Nanobody recognition of a helix and loop on a STAS domain protein

An asparagine at the end of a helix formed the centre of this site on a STAS domain-containing protein from Thiomicrorhabdus. On one side lay a nonpolar patch between helices, edged by glutamates, and on the other lay loops bearing aspartates and a lysine. All structures and changes in binding described here were computed, and none was checked by experiment.

Target sequence: MADIITLPETLTIHTIGQTFSELQERFESAGDAILIDGTSVETLDTSGLQALIVLINAAQENDKQVSWQQTNELIASSAKKLGLNDALLLA

Starting nanobody sequence: QVQLQESGGGLVQPGGSLRLSCAASGFTFSDYDMRWYRQAPGEEREFVAFINRSGSSTNYADSVKGRFTISRDNGKNTLYLQMNSLKPEDTAVYFCVASLLFEPSSWGQGTQVTVSS

The predicted pose of the binder on its target:
Amino acid sequence: MADIITLPETLTIHTIGQTFSELQERFESAGDAILIDGTSVETLDTSGLQALIVLINAAQENDKQVSWQQTNELIASSAKKLGLNDALLLA
Amino acid sequence: QVQLQESGGGLVQPGGSLRLSCAASGFTFSDYDMRWYRQAPGEEREFVAFINRSGSSTNYADSVKGRFTISRDNGKNTLYLQMNSLKPEDTAVYFCVASLLFEPSSWGQGTQVTVSS
């Protein structure tokens, strides 16, 4: 029932234009329950996290349920450091 | 401009069936997720069914699972709701709703379904 959306290895300002368009297409074509798989992310910055927050918010406003299938240590520590846990649906 | 027109409502006996249609125009129908909502007198609008833009994924409220089937024909720009085994509790105005990320949802005007002896 839930669709799994795997994040790319790089979520940074340098790649986010292409990456955002690709992720937006994945979010738009999915069903109404989305699981995000963050295990492959190896490089990220604040712009990458903010772009993901934009997609999460848009999906929730579109009545899609969004949660994580799995994060990784990079995502979790970056979200905590930047105070973005709630926006990223992380504990 | 997104335009949605529901039809197919009416009066039906308990246990009966109806098929609702929602004709869409003014936008690229195949790009949008579609939903049915319903509203009974004195109640808030209630989610009924969801279908994604390709038709590959569907979801239903627990109260209608196994009785209602959402479908779409992207070639005819039409959304459907097949309602079987109808109960008095299904009495409501049924709305079709079109959704796309970063846009407000668009609502039809609704069609009345009444299930009564």
């Amino acid at each position: 029932m839930a669709d799994i959306i795997t994040l790319p290895e790089t979520l940074t300002i340098h790649t986010i234009g292409q990456t955002f368009s690709e992720l937006q297409e994945r979010f738009e074509s999915a069903g109404d329950a989305i699981l995000i798989d963050g295990t492959s992310v190896e490089t990220l910055d604040t712009s990458g996290l903010q772009a993901l927050i934009v997609l999460i918010n848009a999906a929730q406003e579109n009545d899609k349920q969004v949660s994580w299938q799995q994060t990784n240590e990079l995502i979790a520590s970056s979200a905590k450091k930047l105070g973005l846990n709630d926006a990223l649906l992380l504990a | 401009q997104v335009q949605l027109q529901e039809s197919g409502g009416g009066l039906v006996q308990p246990g009966g069936s109806l098929r609702l249609s929602c004709a869409a125009s003014g936008f690229t129908f195949s790009d949008y997720d579609m939903r049915w909502y319903r509203q009974a007198p004195g109640e808030e609008r209630e989610f009924v069914a969801f279908i994604n833009r390709s038709g590959s994924s569907t979801n239903y409220a627990d109260s209608v699972k196994g009785r209602f089937t959402i479908s779409r024909d992207n070639g005819k720009n039409t959304l459907y709701l097949q309602m079987n085994s109808l109960k008095p509790e299904d009495t409501a105005v049924y709305f079709c709703v079109a959704s796309l990320l970063f846009e407000p949802s668009s609502w039809g005007q609704g069609t009345q379904v009444t299930v009564s002896s």

Numbering runs sequentially along each chain, without an antibody scheme, and mutations always refer to the nanobody. Its CDR3 residues L101 and F102 covered the nonpolar patch, while R35 and L100 hydrogen-bonded to that central asparagine, target N62. Each variant was built from, and compared with, the best design so far.

1. R35Y+R53G+F102I was predicted to be severely damaging. In the starting design, R35 of CDR1 had hydrogen-bonded to the backbone of target N62 and D63, R53 of CDR2 had formed salt bridges with target E25 and E28, and F102 had lain against target F20, Q24, V54, L55 and A58. The variant could not be placed reliably, perhaps because polar and nonpolar anchors were altered together.

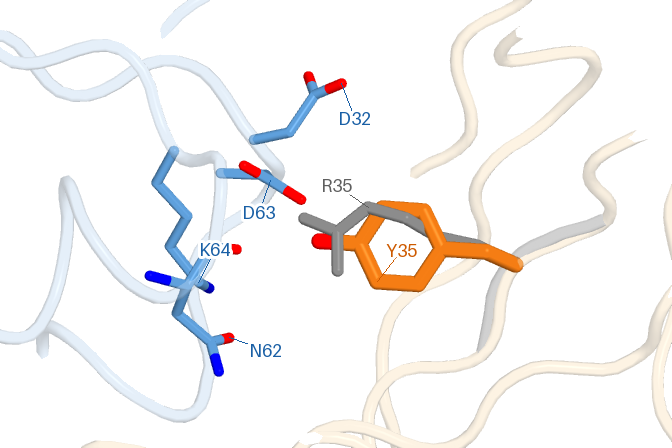
R35Y overlaid on the earlier pose near D32, N62, D63 and K64, with the old side chain gray, the new one orange and target residues blue. Only one of the repeated predictions is pictured each time, with dashes for its possible hydrogen bonds; the text counts only contacts that most of the models share.

2. With R53K+S99Y+L100I, predicted affinity decreased sharply, and no dependable pose emerged. Lysine kept the charge at 53 but lacked the broad guanidinium group that suits neighbouring carboxylates. In CDR3, a bulky tyrosine and a β-branched isoleucine may also have disturbed the backbone hydrogen bond from L100 to target N62.

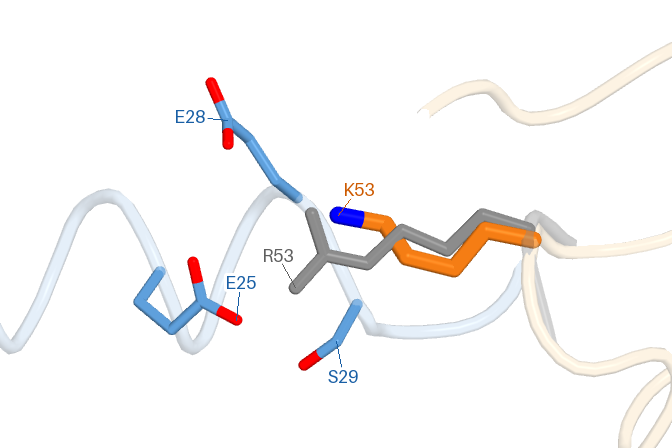
R53K overlaid on the earlier pose beside target E25, E28 and S29.

3. S57R+L101F was inferior by the score. The nanobody adopted a different pose, in which R57 of CDR2, formerly a serine grazing target D3 and G31, formed a salt bridge with target E42 and hydrogen bonds to the backbone of T39 and S40. Residue 101 left target E28, A58 and N62 for P8, T19, E22, L23 and R26. These new contacts apparently did not make up for the old arrangement.

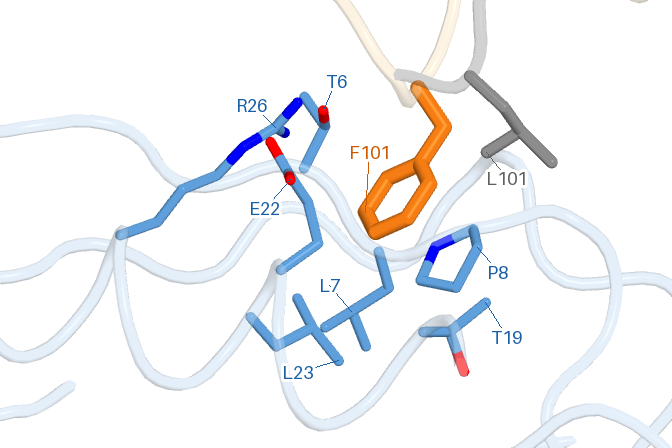
L101F near target P8, T19, E22, L23 and R26, with the old binder overlaid on the new pose.

4. D33Y+L101I was predicted to be very damaging. It removed the salt bridge between D33 of CDR1 and target K64, and moved the branch point of side chain 101 closer to the backbone, possibly spoiling its fit against target A58. With no credible pose, the two effects could not be separated.

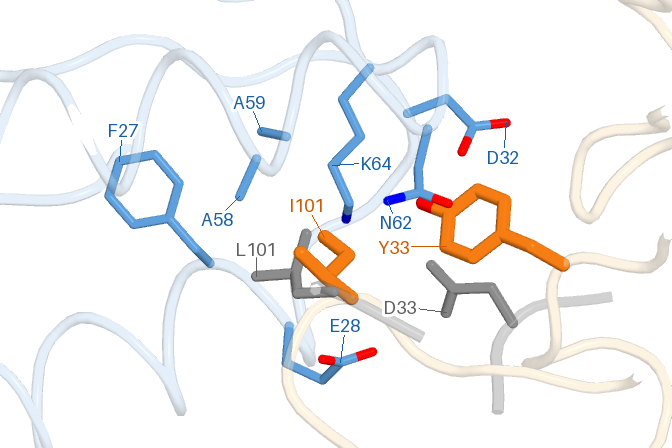
L101I and D33Y with target E28, A58, N62 and K64.

5. Predicted affinity fell steeply for R53E+L101F+E103S, whose placement was uncertain. Glutamate at 53 would have faced target E25 and E28, plausibly turning attraction into repulsion. The accompanying mutations enlarged a packing residue and shortened E103 of CDR3, which had only brushed target N62.

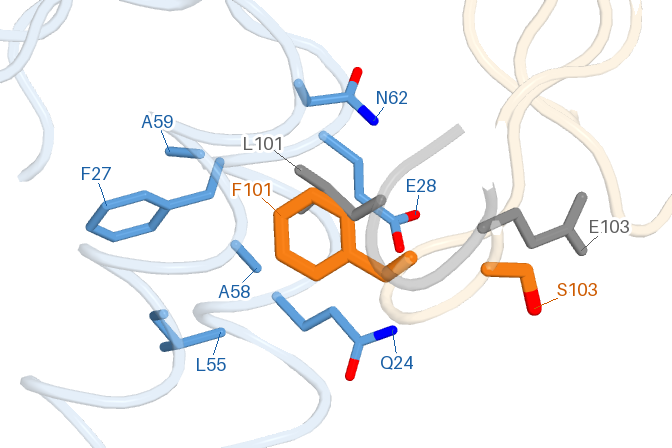
L101F and E103S with target E28, L55, A58 and N62.

6. R35K+R53Y+E103P was far inferior by the score and yielded no trustworthy complex. Lysine may have been unable to span the backbone of target N62 and D63 as arginine had, and tyrosine offered the target's glutamates no positive charge. Proline also restricted the CDR3 backbone.

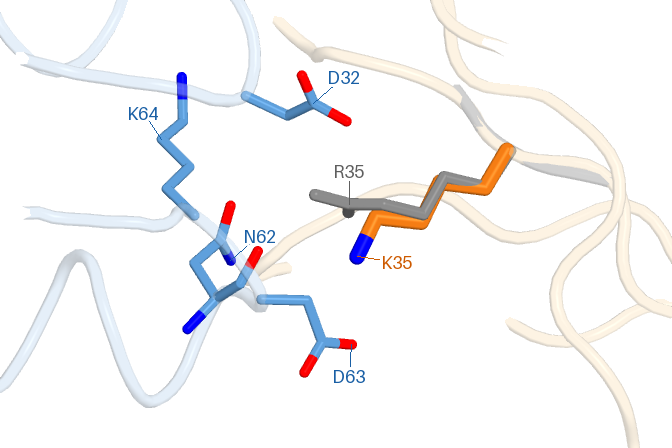
R35K overlaid on the earlier pose beside target N62, D63 and K64.

7. R53V+T58Y brought a large decrease in predicted affinity, with no well-defined pose. T58 of CDR2 had made no lasting contact with the target, so suspicion fell mainly on valine, which was short and uncharged where R53 had reached target E25 and E28. An indirect effect of the tyrosine remained possible.

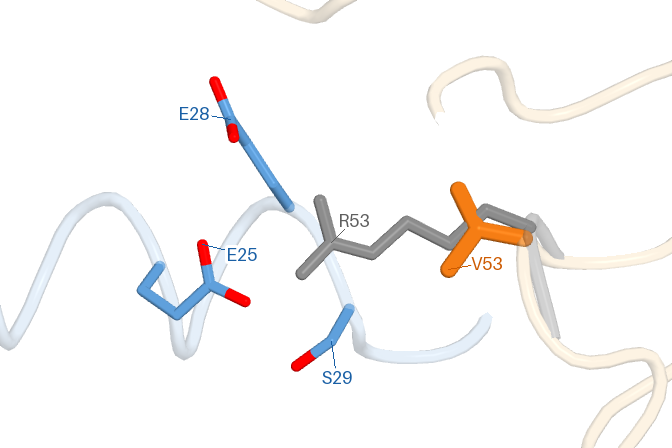
R53V overlaid on the earlier pose beside target E25, E28 and S29.

8. D33K+N52A+L100Q was predicted to be highly damaging. The mutations set a positive charge opposite target K64, removed the hydrogen bond from N52 of CDR2 to the backbone of target S29, and made residue 100 polar. Charge repulsion was a reasonable explanation, although no reliable structure was available to support it.

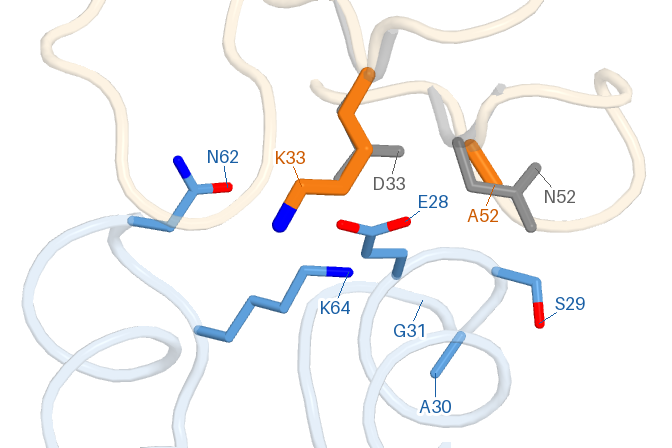
D33K and N52A overlaid on the earlier pose near target S29, N62 and K64.

9. F50T+N59E+S99G scored as greatly inferior and had no convincing pose. In CDR2, F50 had rested on target G31 and D32, and N59 had hydrogen-bonded to that same aspartate. Threonine offered less surface to this loop, glutamate probably repelled it, and glycine may have loosened CDR3.

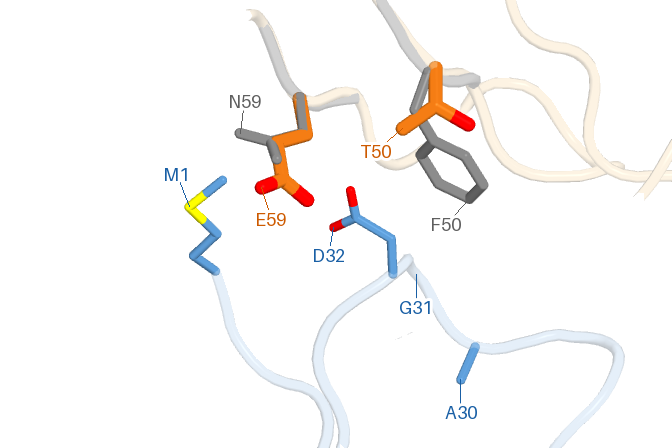
F50T and N59E overlaid on the earlier pose near target A30, G31 and D32.

10. For R53K+S99A, predicted affinity dropped markedly, and the binding mode was unresolved. Alanine was a small change at a serine that scarcely reached target N62. The result therefore suggested that positive charge alone was insufficient at 53, where arginine had also lain against target E28 and S29, though the lost serine hydroxyl could have mattered too.

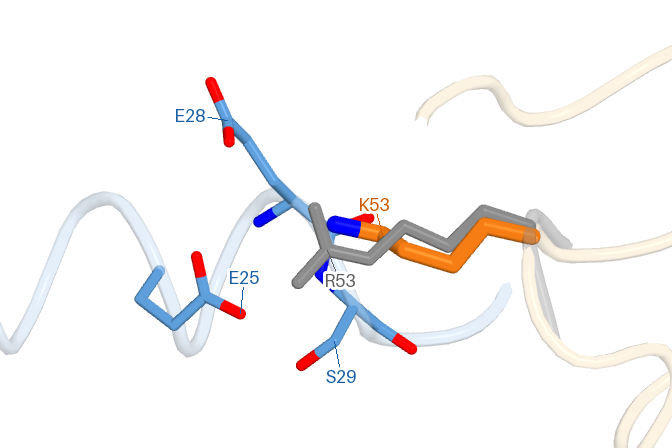
R53K overlaid on the earlier pose next to target E25, E28 and S29.

11. D33Y+L100R was predicted to be tolerated, with essentially no change. In a shifted pose, Y33 lay against target N62 and hydrogen-bonded to K64 in place of the old salt bridge, while R100 formed a salt bridge with target E28. R35 traded its backbone partners for the backbone of target E61 and a new hydrogen bond to N62, and F50 lost target G31 but gained N62. Gains and losses seemed to cancel, and neither mutation was carried forward.

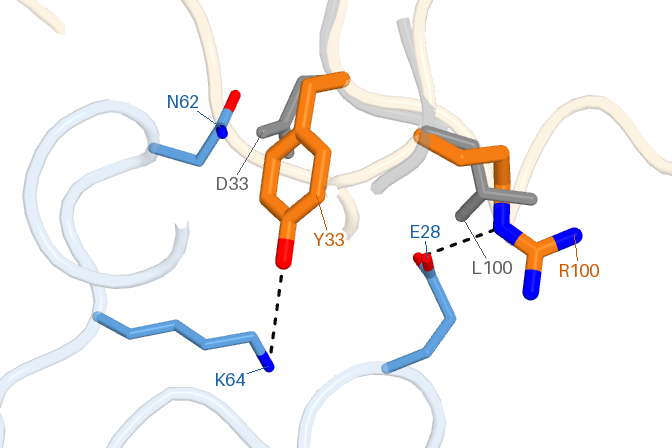
D33Y and L100R with target E28, N62 and K64, the old binder overlaid on the new pose.

12. D33Y+R53E+L101F was predicted to be strongly damaging, and no pose could be assigned with confidence. Since tyrosine at 33 had been accommodated in variant 11, repulsion between E53 and the target's glutamates was a likelier cause. The pairing of R53E with L101F, shared with variant 5, left the role of the phenylalanine unclear.

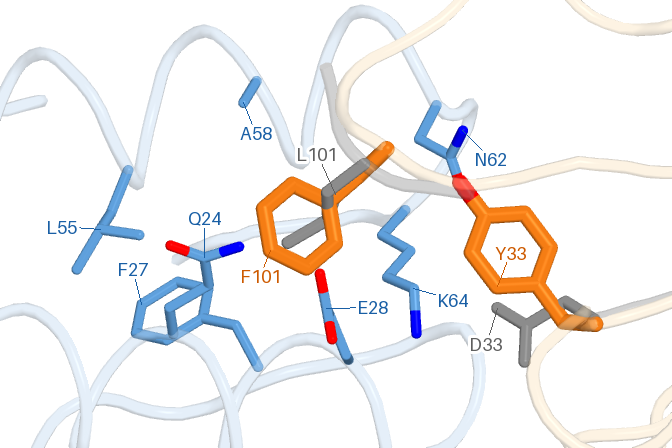
L101F and D33Y overlaid on the earlier pose near target E28, A58, N62 and K64.

13. By the score, D33N+R35K+F50Y was far inferior, with no secure placement. Each mutation was conservative, yet all bore on the target's loop region. Asparagine removed the charge facing target K64, lysine had fewer hydrogen-bond donors for the backbone of target N62 and D63, and tyrosine added a hydroxyl near target G31 and D32.

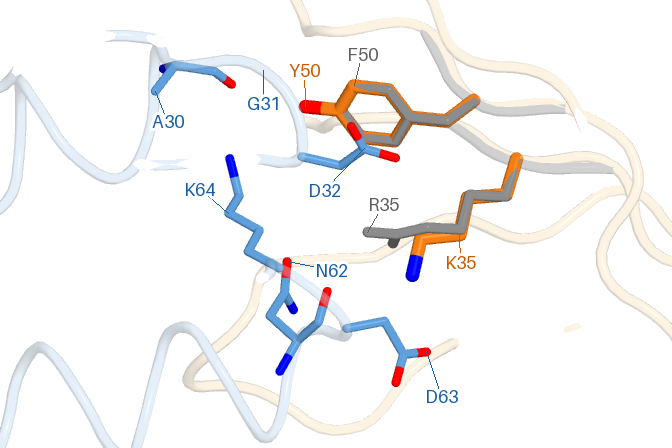
F50Y and R35K overlaid on the earlier pose near target G31, D32, N62 and D63.

14. D31M+N52S+L100R was predicted to be advantageous and became the best design so far. Residue 31 of CDR1 made no persistent contact before or after. S52 gave up the hydrogen bond to target S29 and merely grazed A30, while R100 lost the backbone hydrogen bond and only skimmed target E28 and N62. The unmutated S99 gained a hydrogen bond to target N62. These contacts did not readily explain the gain, although removing an aspartate and adding an arginine may have suited the acidic site. All three mutations were carried forward.

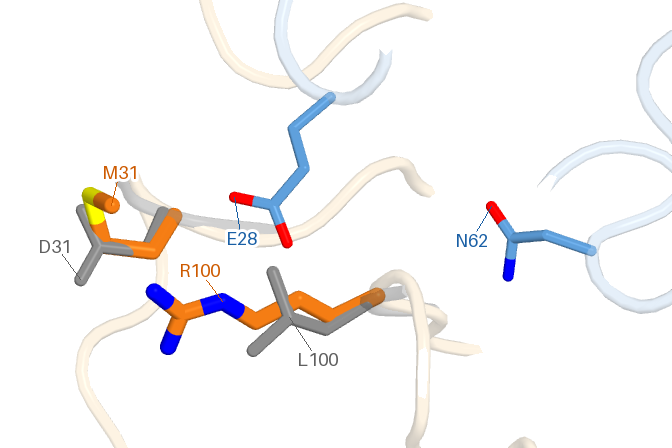
L100R and D31M, shown with target E28 and N62.

15. L101V+F102V caused a large loss of predicted affinity and left the pose undetermined. In the best design so far, L101 had covered target F27, E28, A58, A59 and N62, and F102 had covered target Q24, V54, L55 and A58. Valines were nonpolar but probably too short to fill this surface.

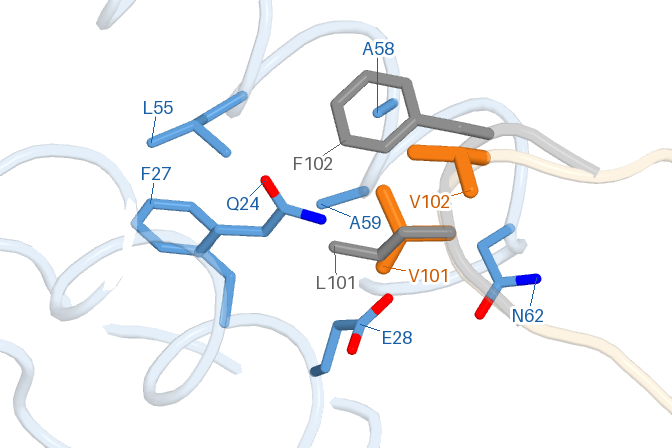
L101V and F102V overlaid on the earlier pose near target F27, L55, A58 and N62.

16. F50Y+F102S was predicted to be severely damaging. Serine replaced the ring that had lain on target V54, L55 and A58, presumably leaving the patch uncovered. No reliable complex resulted, and the hydroxyl added near target G31 and D32 may have shared the blame.

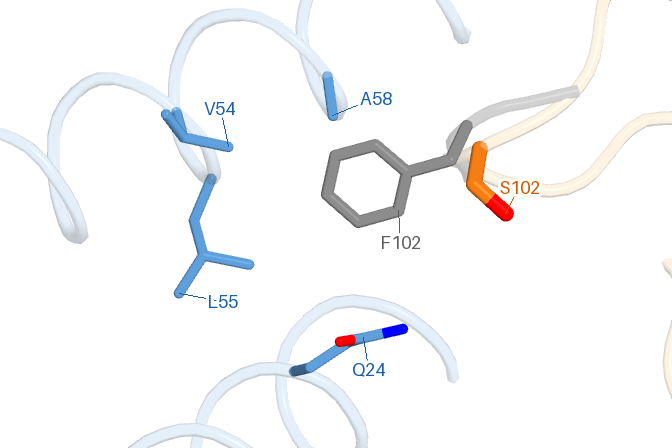
F102S overlaid on the earlier pose beside target Q24, V54, L55 and A58.

17. Predicted affinity decreased greatly with F50L+S99Y, and the orientation of the nanobody was unsettled. Leucine lacked the flat face that F50 had presented to target G31 and D32. Tyrosine was probably too large to reproduce the hydrogen bond from S99 to target N62.

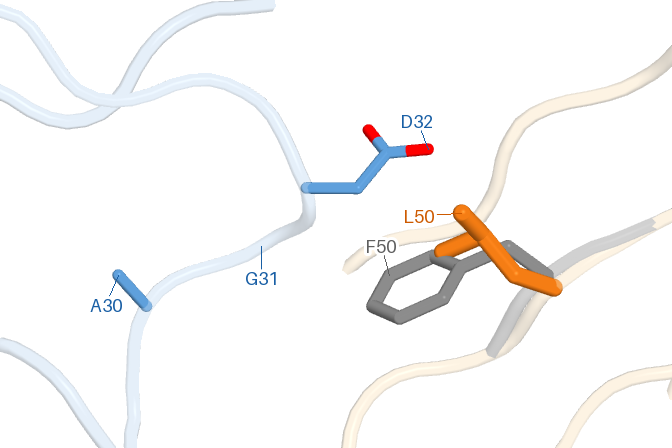
F50L overlaid on the earlier pose beside target A30, G31 and D32.

18. F50T+R53G+L101A proved much inferior by the score, without a credible pose. Side chains were cut back opposite the target's G31 and D32, its glutamates E25 and E28, and its helical surface around A58. Any of these losses might have been sufficient.

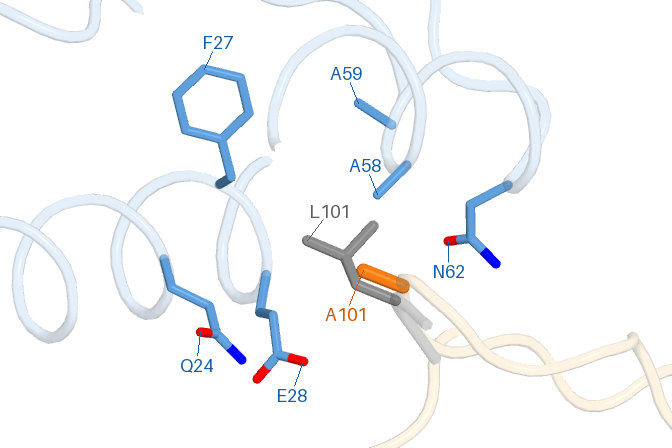
L101A overlaid on the earlier pose near target F27, E28, A58 and N62.

19. With F29G+L101F, predicted affinity increased, and both mutations were kept. F101 retained the leucine's partners, reached target L55 and K64 as well, and formed a backbone hydrogen bond with target E28, while F102 relinquished L55. The larger ring plausibly filled the space between the helices more fully. However, L101F had fared poorly in other combinations in variants 3, 5 and 12, and G29 of CDR1, though out of steady contact like the phenylalanine it replaced, could have contributed through loop shape.

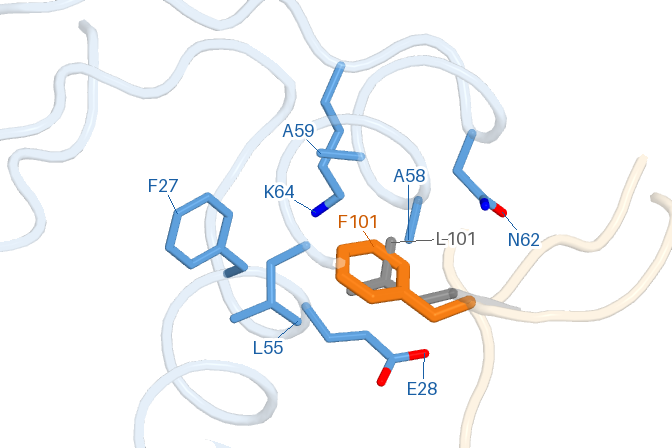
L101F among target F27, E28, L55, A58, A59, N62 and K64.

Variant 19 was the best design overall, carrying F29G+D31M+N52S+L100R+L101F. It was predicted to be far superior to the start, with moderate confidence in its modelled interface.

Final nanobody sequence: QVQLQESGGGLVQPGGSLRLSCAASGFTGSMYDMRWYRQAPGEEREFVAFISRSGSSTNYADSVKGRFTISRDNGKNTLYLQMNSLKPEDTAVYFCVASRFFEPSSWGQGTQVTVSS

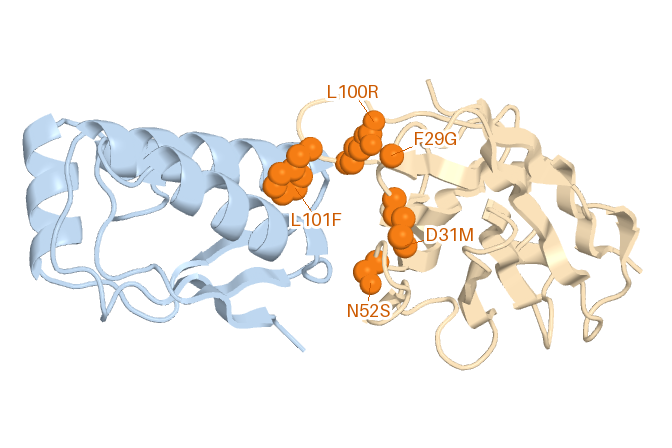
The final complex, with the target pale blue, the nanobody pale orange and side chains that differ from the start as orange spheres.

The predictions favored large nonpolar side chains at nanobody positions 101 and 102, with two phenylalanines covering the helical surface around target A58. They favored arginine at 53 against target E25 and E28, and a flat F50 with a neutral, hydrogen-bonding N59 at target G31 and D32. Target N62 and D63 were held by hydrogen bonds from R35, framework Y37, S99 and the backbone of R100, while D33 paired with target K64. Positions 31, 52 and 100 accepted change, as did 29, and tyrosine was tolerated at 33 alongside R100.

Because mutations always came in groups, the cautions were inferences. The predictions disfavored replacing R35, F50 or R53, even conservatively, putting small or β-branched residues at 101 or 102, adding bulk at 99, and placing like charges opposite the target's at 33, 53 or 59.